Reworking a Nanobody Against FlgN, One Design at a Time

The target is the flagellar protein FlgN from Bacteria, a chaperone that looks after flagellar parts before they are exported. The structures and outcomes here are all computed; nothing has been measured, so any statement about binding is a prediction.

Target sequence: MSDALVDKLLESFDELDRCIAVTKEVLGNKKGVPEDVVSRVNQYSDIVSKQRSLAEELRSHITGQNWSEVARHVKLINGLSTMIRDDAQAILSGAYNTVSSEKAEELLS

The binder is a nanobody, a single antibody domain that reaches its target through three loops, CDR1, CDR2 and CDR3. Residues are numbered sequentially along each chain, not by an antibody scheme.

Starting design: QVQLQESGGGLVQPGGSLRLSCAASGTTFELLLMGWYRQAPGKERELVASINPFNRTKYAESVEGRFTISRDNVKNTLYLQMNSLKPEDTAMYYCRDNIEDSWGQGTQVTVSS

In the starting pose, the binder lies across helices of the target. From CDR1, Leu31 rests on the target's Lys50, Leu76 and Leu80, Leu33 meets Met83, and Thr27 hydrogen-bonds to Arg72. From CDR2, Phe54 sits among Arg40, Tyr44, Ile47 and Ile84, Pro53 touches Leu80 and Met83, and Arg56 forms a salt bridge with Asp87 despite lying close to the like-charged Arg40. From CDR3, Ile99 covers Lys75 and Leu76, while Glu100 pairs with Arg72. Each design below edits the reference, meaning the best design so far.

Problem: The first design is Glu30Ile/Leu33Ile, both in CDR1. Glu30 only grazes the target's Lys50, while Leu33 rests on Met83. I hope you don't mind my asking, but does this pair reduce how well the binder holds onto the target?

Solution: Yes, the predicted hold is greatly reduced, and the reference stays. The model finds no pose it trusts, so there are no new contacts to explain the drop, and the two edits can't be told apart.

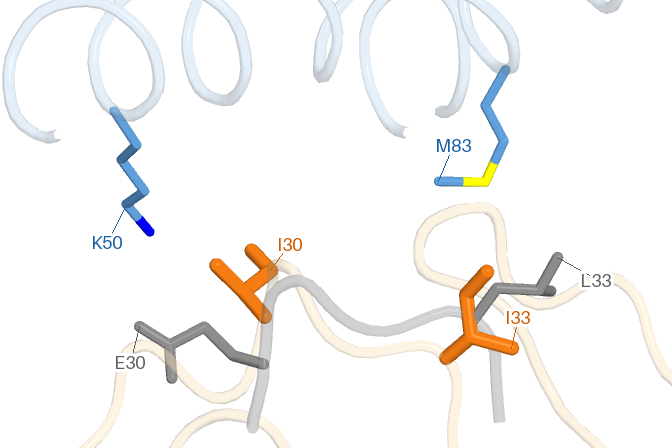
Close-up of Glu30Ile/Leu33Ile near the target's Lys50 and Met83, with old side chains gray, new ones orange and target residues blue. Only one of the repeated predictions is pictured each time, with dashes for its possible hydrogen bonds; only those that persist from model to model count as bonds in the text.

Problem: Next comes Thr27Trp in CDR1. Thr27 hydrogen-bonds to the target's Arg72. Hypothetically, would this edit make the binder worse at binding the target or better?

Solution: Neither, by prediction; the reference stays. Trp27 gives up the hydrogen bond and lies against the target's Leu54 instead. Perhaps the greasy contact gained offsets the polar one lost.

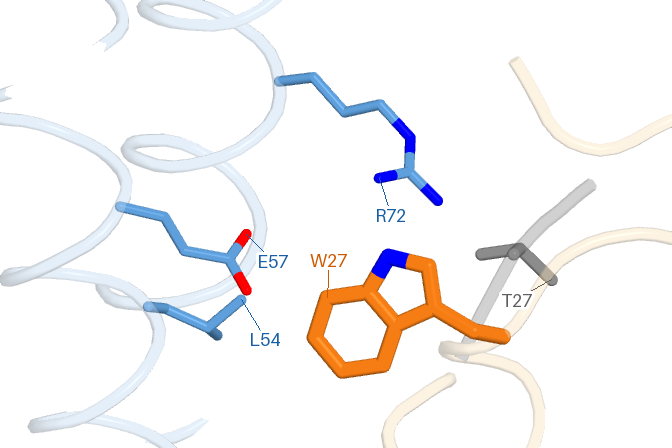
Close-up of Thr27Trp with the target's Leu54, Glu57 and Arg72, the old binder laid onto the new pose.

Problem: Pro53His changes CDR2, where Pro53 touches the target's Leu80 and Met83. Is binding to the target enhanced by this variant?

Solution: No, it is predicted to be diminished, and the reference stays. No reliable pose emerges. One possible reason is that polar histidine suits these two greasy neighbors less well than proline.

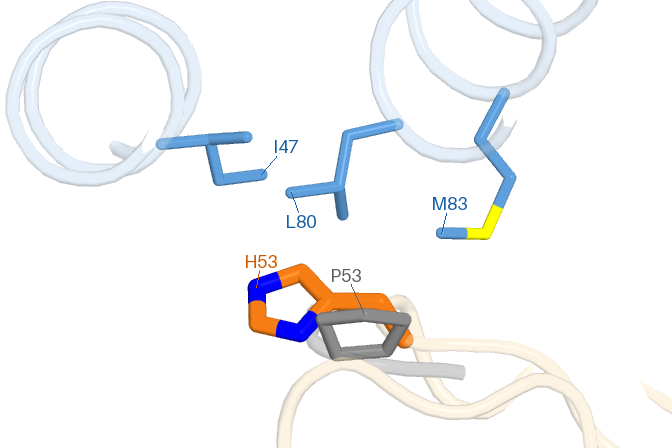
Close-up of Pro53His with the target's Ile47, Leu80 and Met83.

Problem: Arg56Glu reverses a charge in CDR2. Arg56 lies against the target's Arg40, a like charge, and forms a salt bridge with Asp87. Tighter or looser binding after this edit?

Solution: Looser, the model expects, so the reference stays. Glu56 now forms a salt bridge with the target's Arg40, and the binder's Phe54 gains Met83. The likely cost is at Asp87, where an attraction is lost and the new side chain carries the same negative charge.

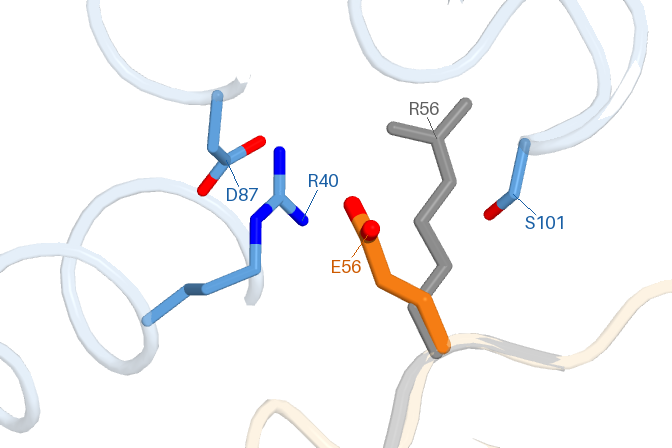
Close-up of Arg56Glu with the target's Arg40, Asp87 and Ser101, the old binder laid onto the new pose.

Problem: Leu31Tyr/Glu100Tyr edits CDR1 and CDR3 together. Leu31 covers the target's Lys50, Leu76 and Leu80; Glu100 forms a salt bridge with Arg72. Does the pair bring about stronger binding than that of the running best?

Solution: Yes, stronger binding is predicted, and this design becomes the reference. The pose shifts. Tyr31 meets the target's Ile47, Lys50 and Leu80, and Tyr100 lies on Arg72 and Lys75. Phe54 gains Gln43 and Met83, while Leu33 loses Met83 and Ile99 loses Lys75. Aromatic rings can rest well on long, positively charged side chains, which may help, but the edits came together and neither can claim the gain.

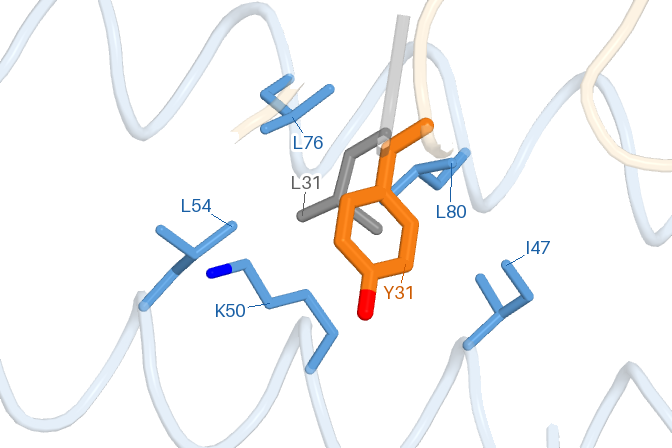
Close-up of Leu31Tyr with the target's Ile47, Lys50, Leu54, Leu76 and Leu80.

Problem: Ile99Leu swaps one greasy CDR3 side chain for another of the same size. In the new reference, Ile99 rests on the target's Leu76. Is this edit something I'd regret ordering, binding-wise?

Solution: Probably; predicted binding gets much worse, and the reference stays. The model offers no dependable pose. Since size and greasiness barely change, the difference in branching may matter, but the contacts can't confirm it.

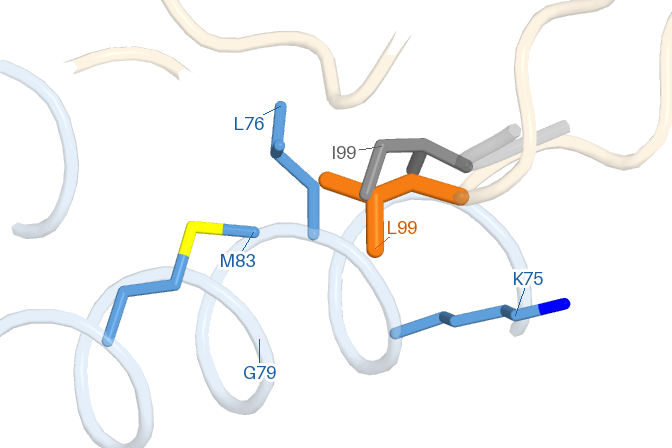
Close-up of Ile99Leu with the target's Lys75, Leu76, Gly79 and Met83.

Problem: Tyr31Leu returns CDR1 position 31 to its starting residue while leaving Tyr100 in place. Tyr31 touches the target's Ile47, Lys50 and Leu80. I hope you don't mind my asking, but does this edit reduce how well the binder holds on?

Solution: Yes, by a wide margin in the prediction, so the reference stays. No trustworthy pose appears. With Tyr100 present, the binder seems to depend on Tyr31, plausibly on its aromatic ring.

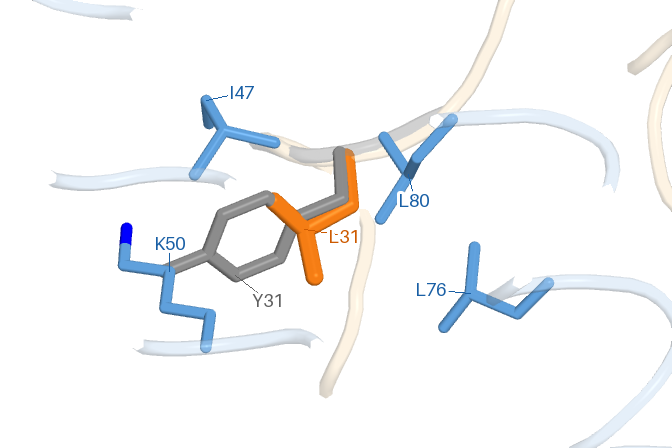
Close-up of Tyr31Leu with the target's Ile47, Lys50, Leu76 and Leu80.

Problem: Ile99Trp puts a much larger side chain in CDR3, where Ile99 rests on the target's Leu76. Hypothetically, would it make this binder worse at binding the target or better?

Solution: Much worse, according to the model; the reference stays. Trp99 reaches Leu76 and Gly79, and Tyr100 gains a hydrogen bond to Arg72. But the pose shifts, Tyr31 loses Ile47, and Arg56 loses its salt bridge with Asp87. Tryptophan's bulk probably disturbs the fit.

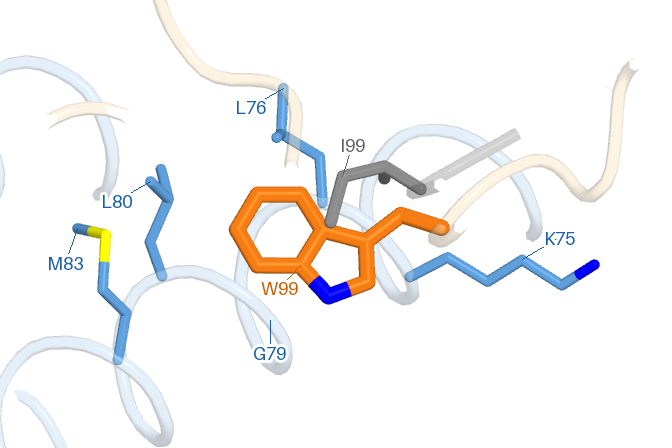
Close-up of Ile99Trp with the target's Lys75, Leu76, Gly79, Leu80 and Met83.

Problem: Asn52Ile makes a polar CDR2 position greasy. Asn52 has only marginal contact with the target's Met83. Is binding to the target enhanced by this variant?

Solution: No, it is essentially unaltered in the prediction, and the reference stays. The binder adopts a different pose, with Ile52 against the target's Ala104. The contacts don't show why the two arrangements come out even.

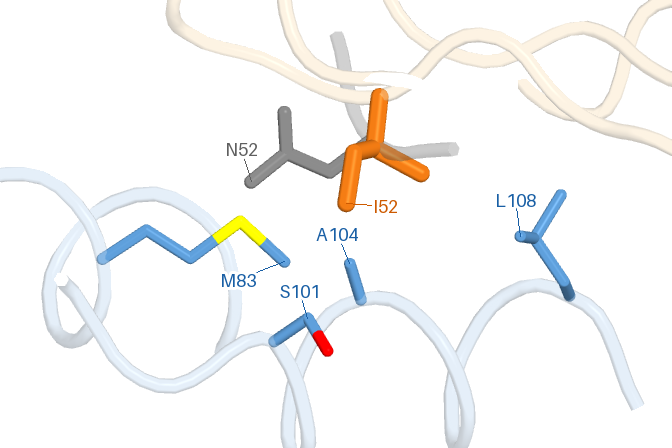
Close-up of Asn52Ile with the target's Met83, Ser101, Ala104 and Leu108.

Problem: Phe54Leu trims a CDR2 side chain that touches the target's Arg40, Gln43, Tyr44, Ile47, Met83, Ile84 and Asp87. Tighter or looser binding after this edit?

Solution: Tighter, the model predicts, and this design becomes the reference. Leu54 keeps every one of those contacts except Ile84, and nearby Asn52 now rests on Met83. The smaller side chain may simply fit this crowded spot better.

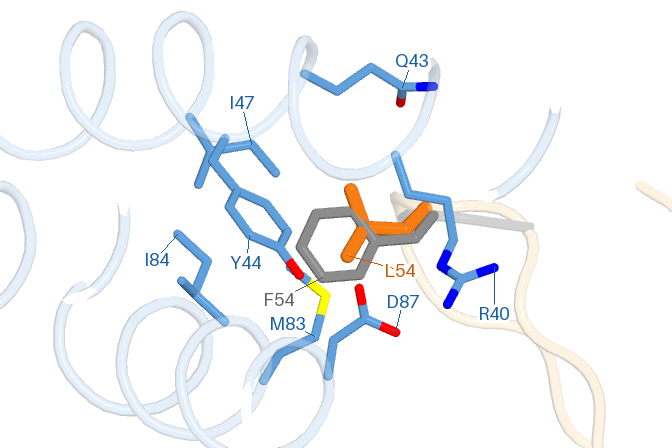
Close-up of Phe54Leu with the target's Arg40, Gln43, Tyr44, Ile47, Met83, Ile84 and Asp87.

Problem: Tyr31Ile tries a branched, greasy residue in CDR1. Tyr31 now touches the target's Lys50 and Leu80. Does this edit bring about stronger binding than that of the running best?

Solution: No, predicted binding weakens greatly, and the reference stays. Ile31 still meets Lys50 and Leu80 and adds Leu76, while Glu30 gains a salt bridge with Lys50. The pose shifts, though, and Thr28 loses Leu76. Losing the aromatic ring is again the likeliest reason.

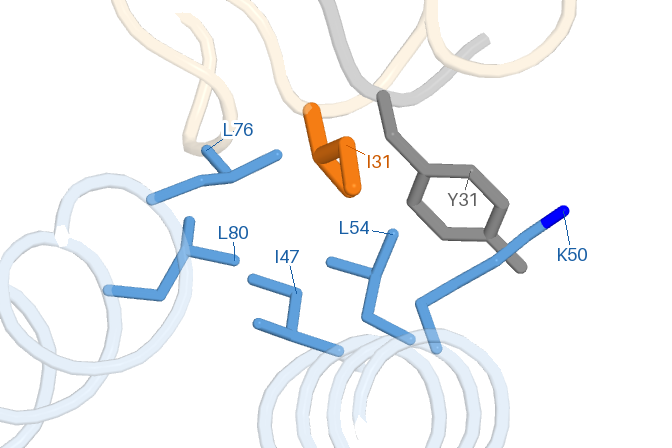
Close-up of Tyr31Ile with the target's Ile47, Lys50, Leu54, Leu76 and Leu80.

Problem: Thr28Tyr enlarges a small CDR1 side chain that touches the target's Leu76. Is it something I'd regret ordering, binding-wise?

Solution: No, it is predicted to improve binding, and this design becomes the reference. Tyr28 keeps Leu76 and adds the target's Lys50 and Leu54. Its larger, aromatic side chain probably covers more of the surface.

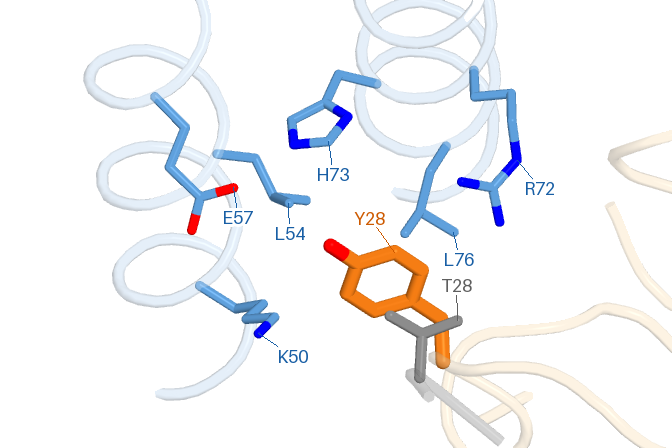
Close-up of Thr28Tyr with the target's Lys50, Leu54, Glu57, Arg72, His73 and Leu76.

Problem: Leu54Tyr edits the binder's own Leu54, in CDR2, which touches the target's Arg40, Gln43, Tyr44, Ile47, Met83 and Asp87. I hope you don't mind my asking, but does this edit reduce how well the binder holds on?

Solution: Yes, the modelled hold is much reduced, and the reference stays. Tyr54 keeps all but Asp87, and Thr27 gains a hydrogen bond to Arg72. Elsewhere, Arg56 loses its salt bridge with Asp87 and Ile99 loses Lys75. The added bulk seems to upset its neighbors.

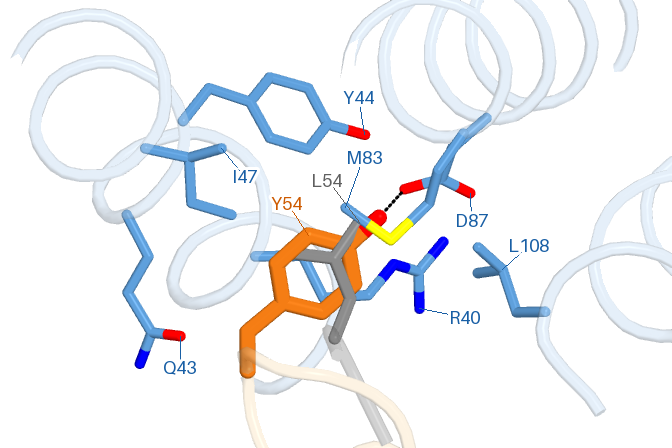
Close-up of Leu54Tyr with the target's Arg40, Gln43, Tyr44, Ile47, Met83, Asp87 and Leu108.

Problem: Tyr31Asp places a negative charge in CDR1, where Tyr31 touches the target's Lys50 and Leu80. Hypothetically, would it make this binder worse at binding the target or better?

Solution: Far worse, by prediction; the reference stays. Asp31 forms a salt bridge with Lys50 and touches Leu76 and Leu80, and Glu30 also pairs with Lys50, but Tyr28 loses that lysine. The added charge pairing apparently doesn't replace the aromatic ring.

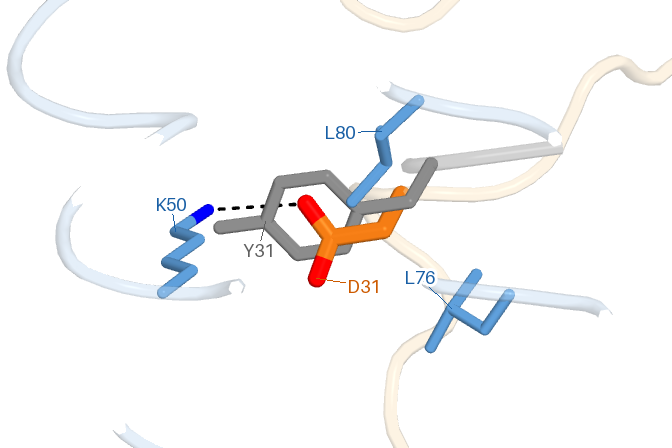
Close-up of Tyr31Asp with the target's Lys50, Leu76 and Leu80.

Problem: Arg56Trp replaces the CDR2 charge with a large ring. Arg56 lies on the target's Arg40 and forms a salt bridge with Asp87. Is binding to the target enhanced by this variant?

Solution: No, it is predicted to be sharply diminished, and the reference stays. Trp56 touches Arg40, Tyr44 and Asp87, Leu33 gains Met83 and Ile99 gains Gly79. Tyr31 loses Leu80, however, and Leu54 loses Met83 and Asp87. Uncharged tryptophan can't replace the salt bridge, a likely part of the cost.

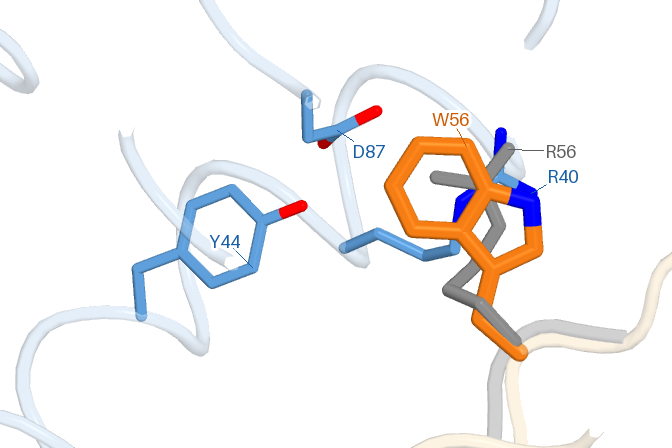
Close-up of Arg56Trp with the target's Arg40, Tyr44 and Asp87, the old binder laid onto the new pose.

Problem: Thr27Glu adds a negative charge in CDR1, where Thr27 now has only faint contact with the target's Arg72. Tighter or looser binding after this edit?

Solution: Neither, really, in the prediction, so the reference stays. Glu27 makes no lasting contact with the target, even with a positive charge nearby, which fits the lack of change.

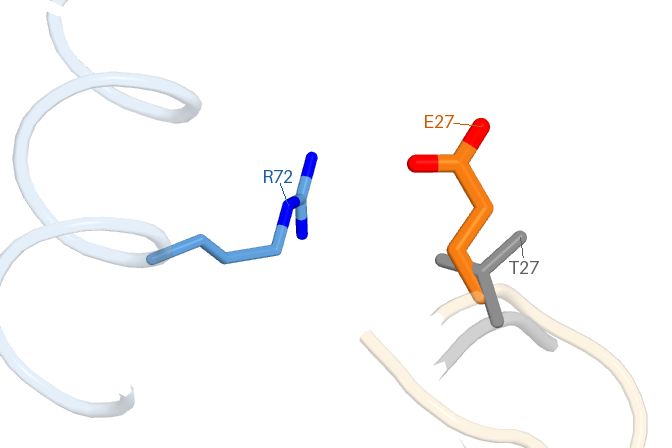
Close-up of Thr27Glu with the target's Arg72.

Problem: Leu54Trp puts the largest ring at CDR2 position 54, where Leu54 touches the target's Arg40, Gln43, Tyr44, Ile47, Met83 and Asp87. Does it bring about stronger binding than that of the running best?

Solution: No, binding is predicted to weaken, and the reference stays. Trp54 keeps the packing except at Asp87, where it makes a hydrogen bond, and adds Ile84. The pose shifts: Tyr31 gains Ile47, Leu33 gains Met83 and Ile99 gains Gly79, but Asn52 loses Met83 and Ile99 loses Lys75. Excess bulk is again the likely trouble.

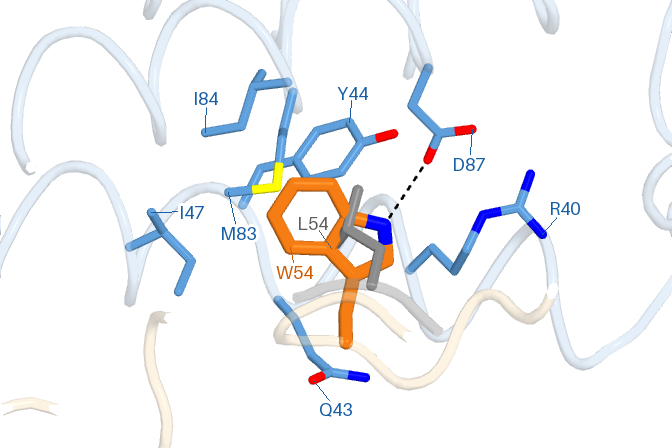
Close-up of Leu54Trp with the target's Arg40, Gln43, Tyr44, Ile47, Met83, Ile84 and Asp87.

The best design overall is therefore the Thr28Tyr design, which also carries Leu31Tyr, Glu100Tyr and Phe54Leu. It is predicted to bind far better than the start, in a pose the model is confident about.

Final design: QVQLQESGGGLVQPGGSLRLSCAASGTYFEYLLMGWYRQAPGKERELVASINPLNRTKYAESVEGRFTISRDNVKNTLYLQMNSLKPEDTAMYYCRDNIYDSWGQGTQVTVSS

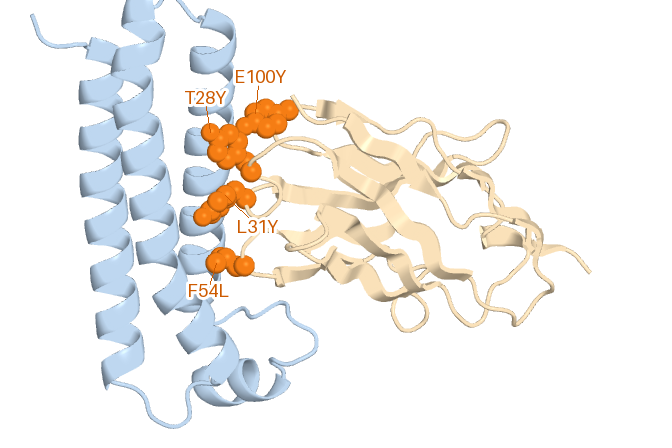
The whole final complex, with the target pale blue, the binder pale orange and the side chains that differ from the start shown as orange spheres.

What does this target want from a binder? In CDR1, the predictions favor tyrosine at 28 and 31, over the target's Lys50 and its greasy neighbors. With Tyr100 present, leucine, isoleucine and aspartate at 31 all fare far worse. In CDR2, they favor compact leucine at 54 over phenylalanine, tyrosine or tryptophan, and arginine at 56 to pair with Asp87; avoid glutamate or tryptophan there. Proline at 53 is preferred to histidine. In CDR3, keep isoleucine at 99, since both leucine and tryptophan cost a great deal. Tyr100 touches Arg72 and Lys75 and hydrogen-bonds to Arg72's backbone, but its own share of the gain was never separated from Tyr31's. Positions 27 and 52 tolerate the changes tried, and the paired loss at 30 and 33 leaves open which residue matters.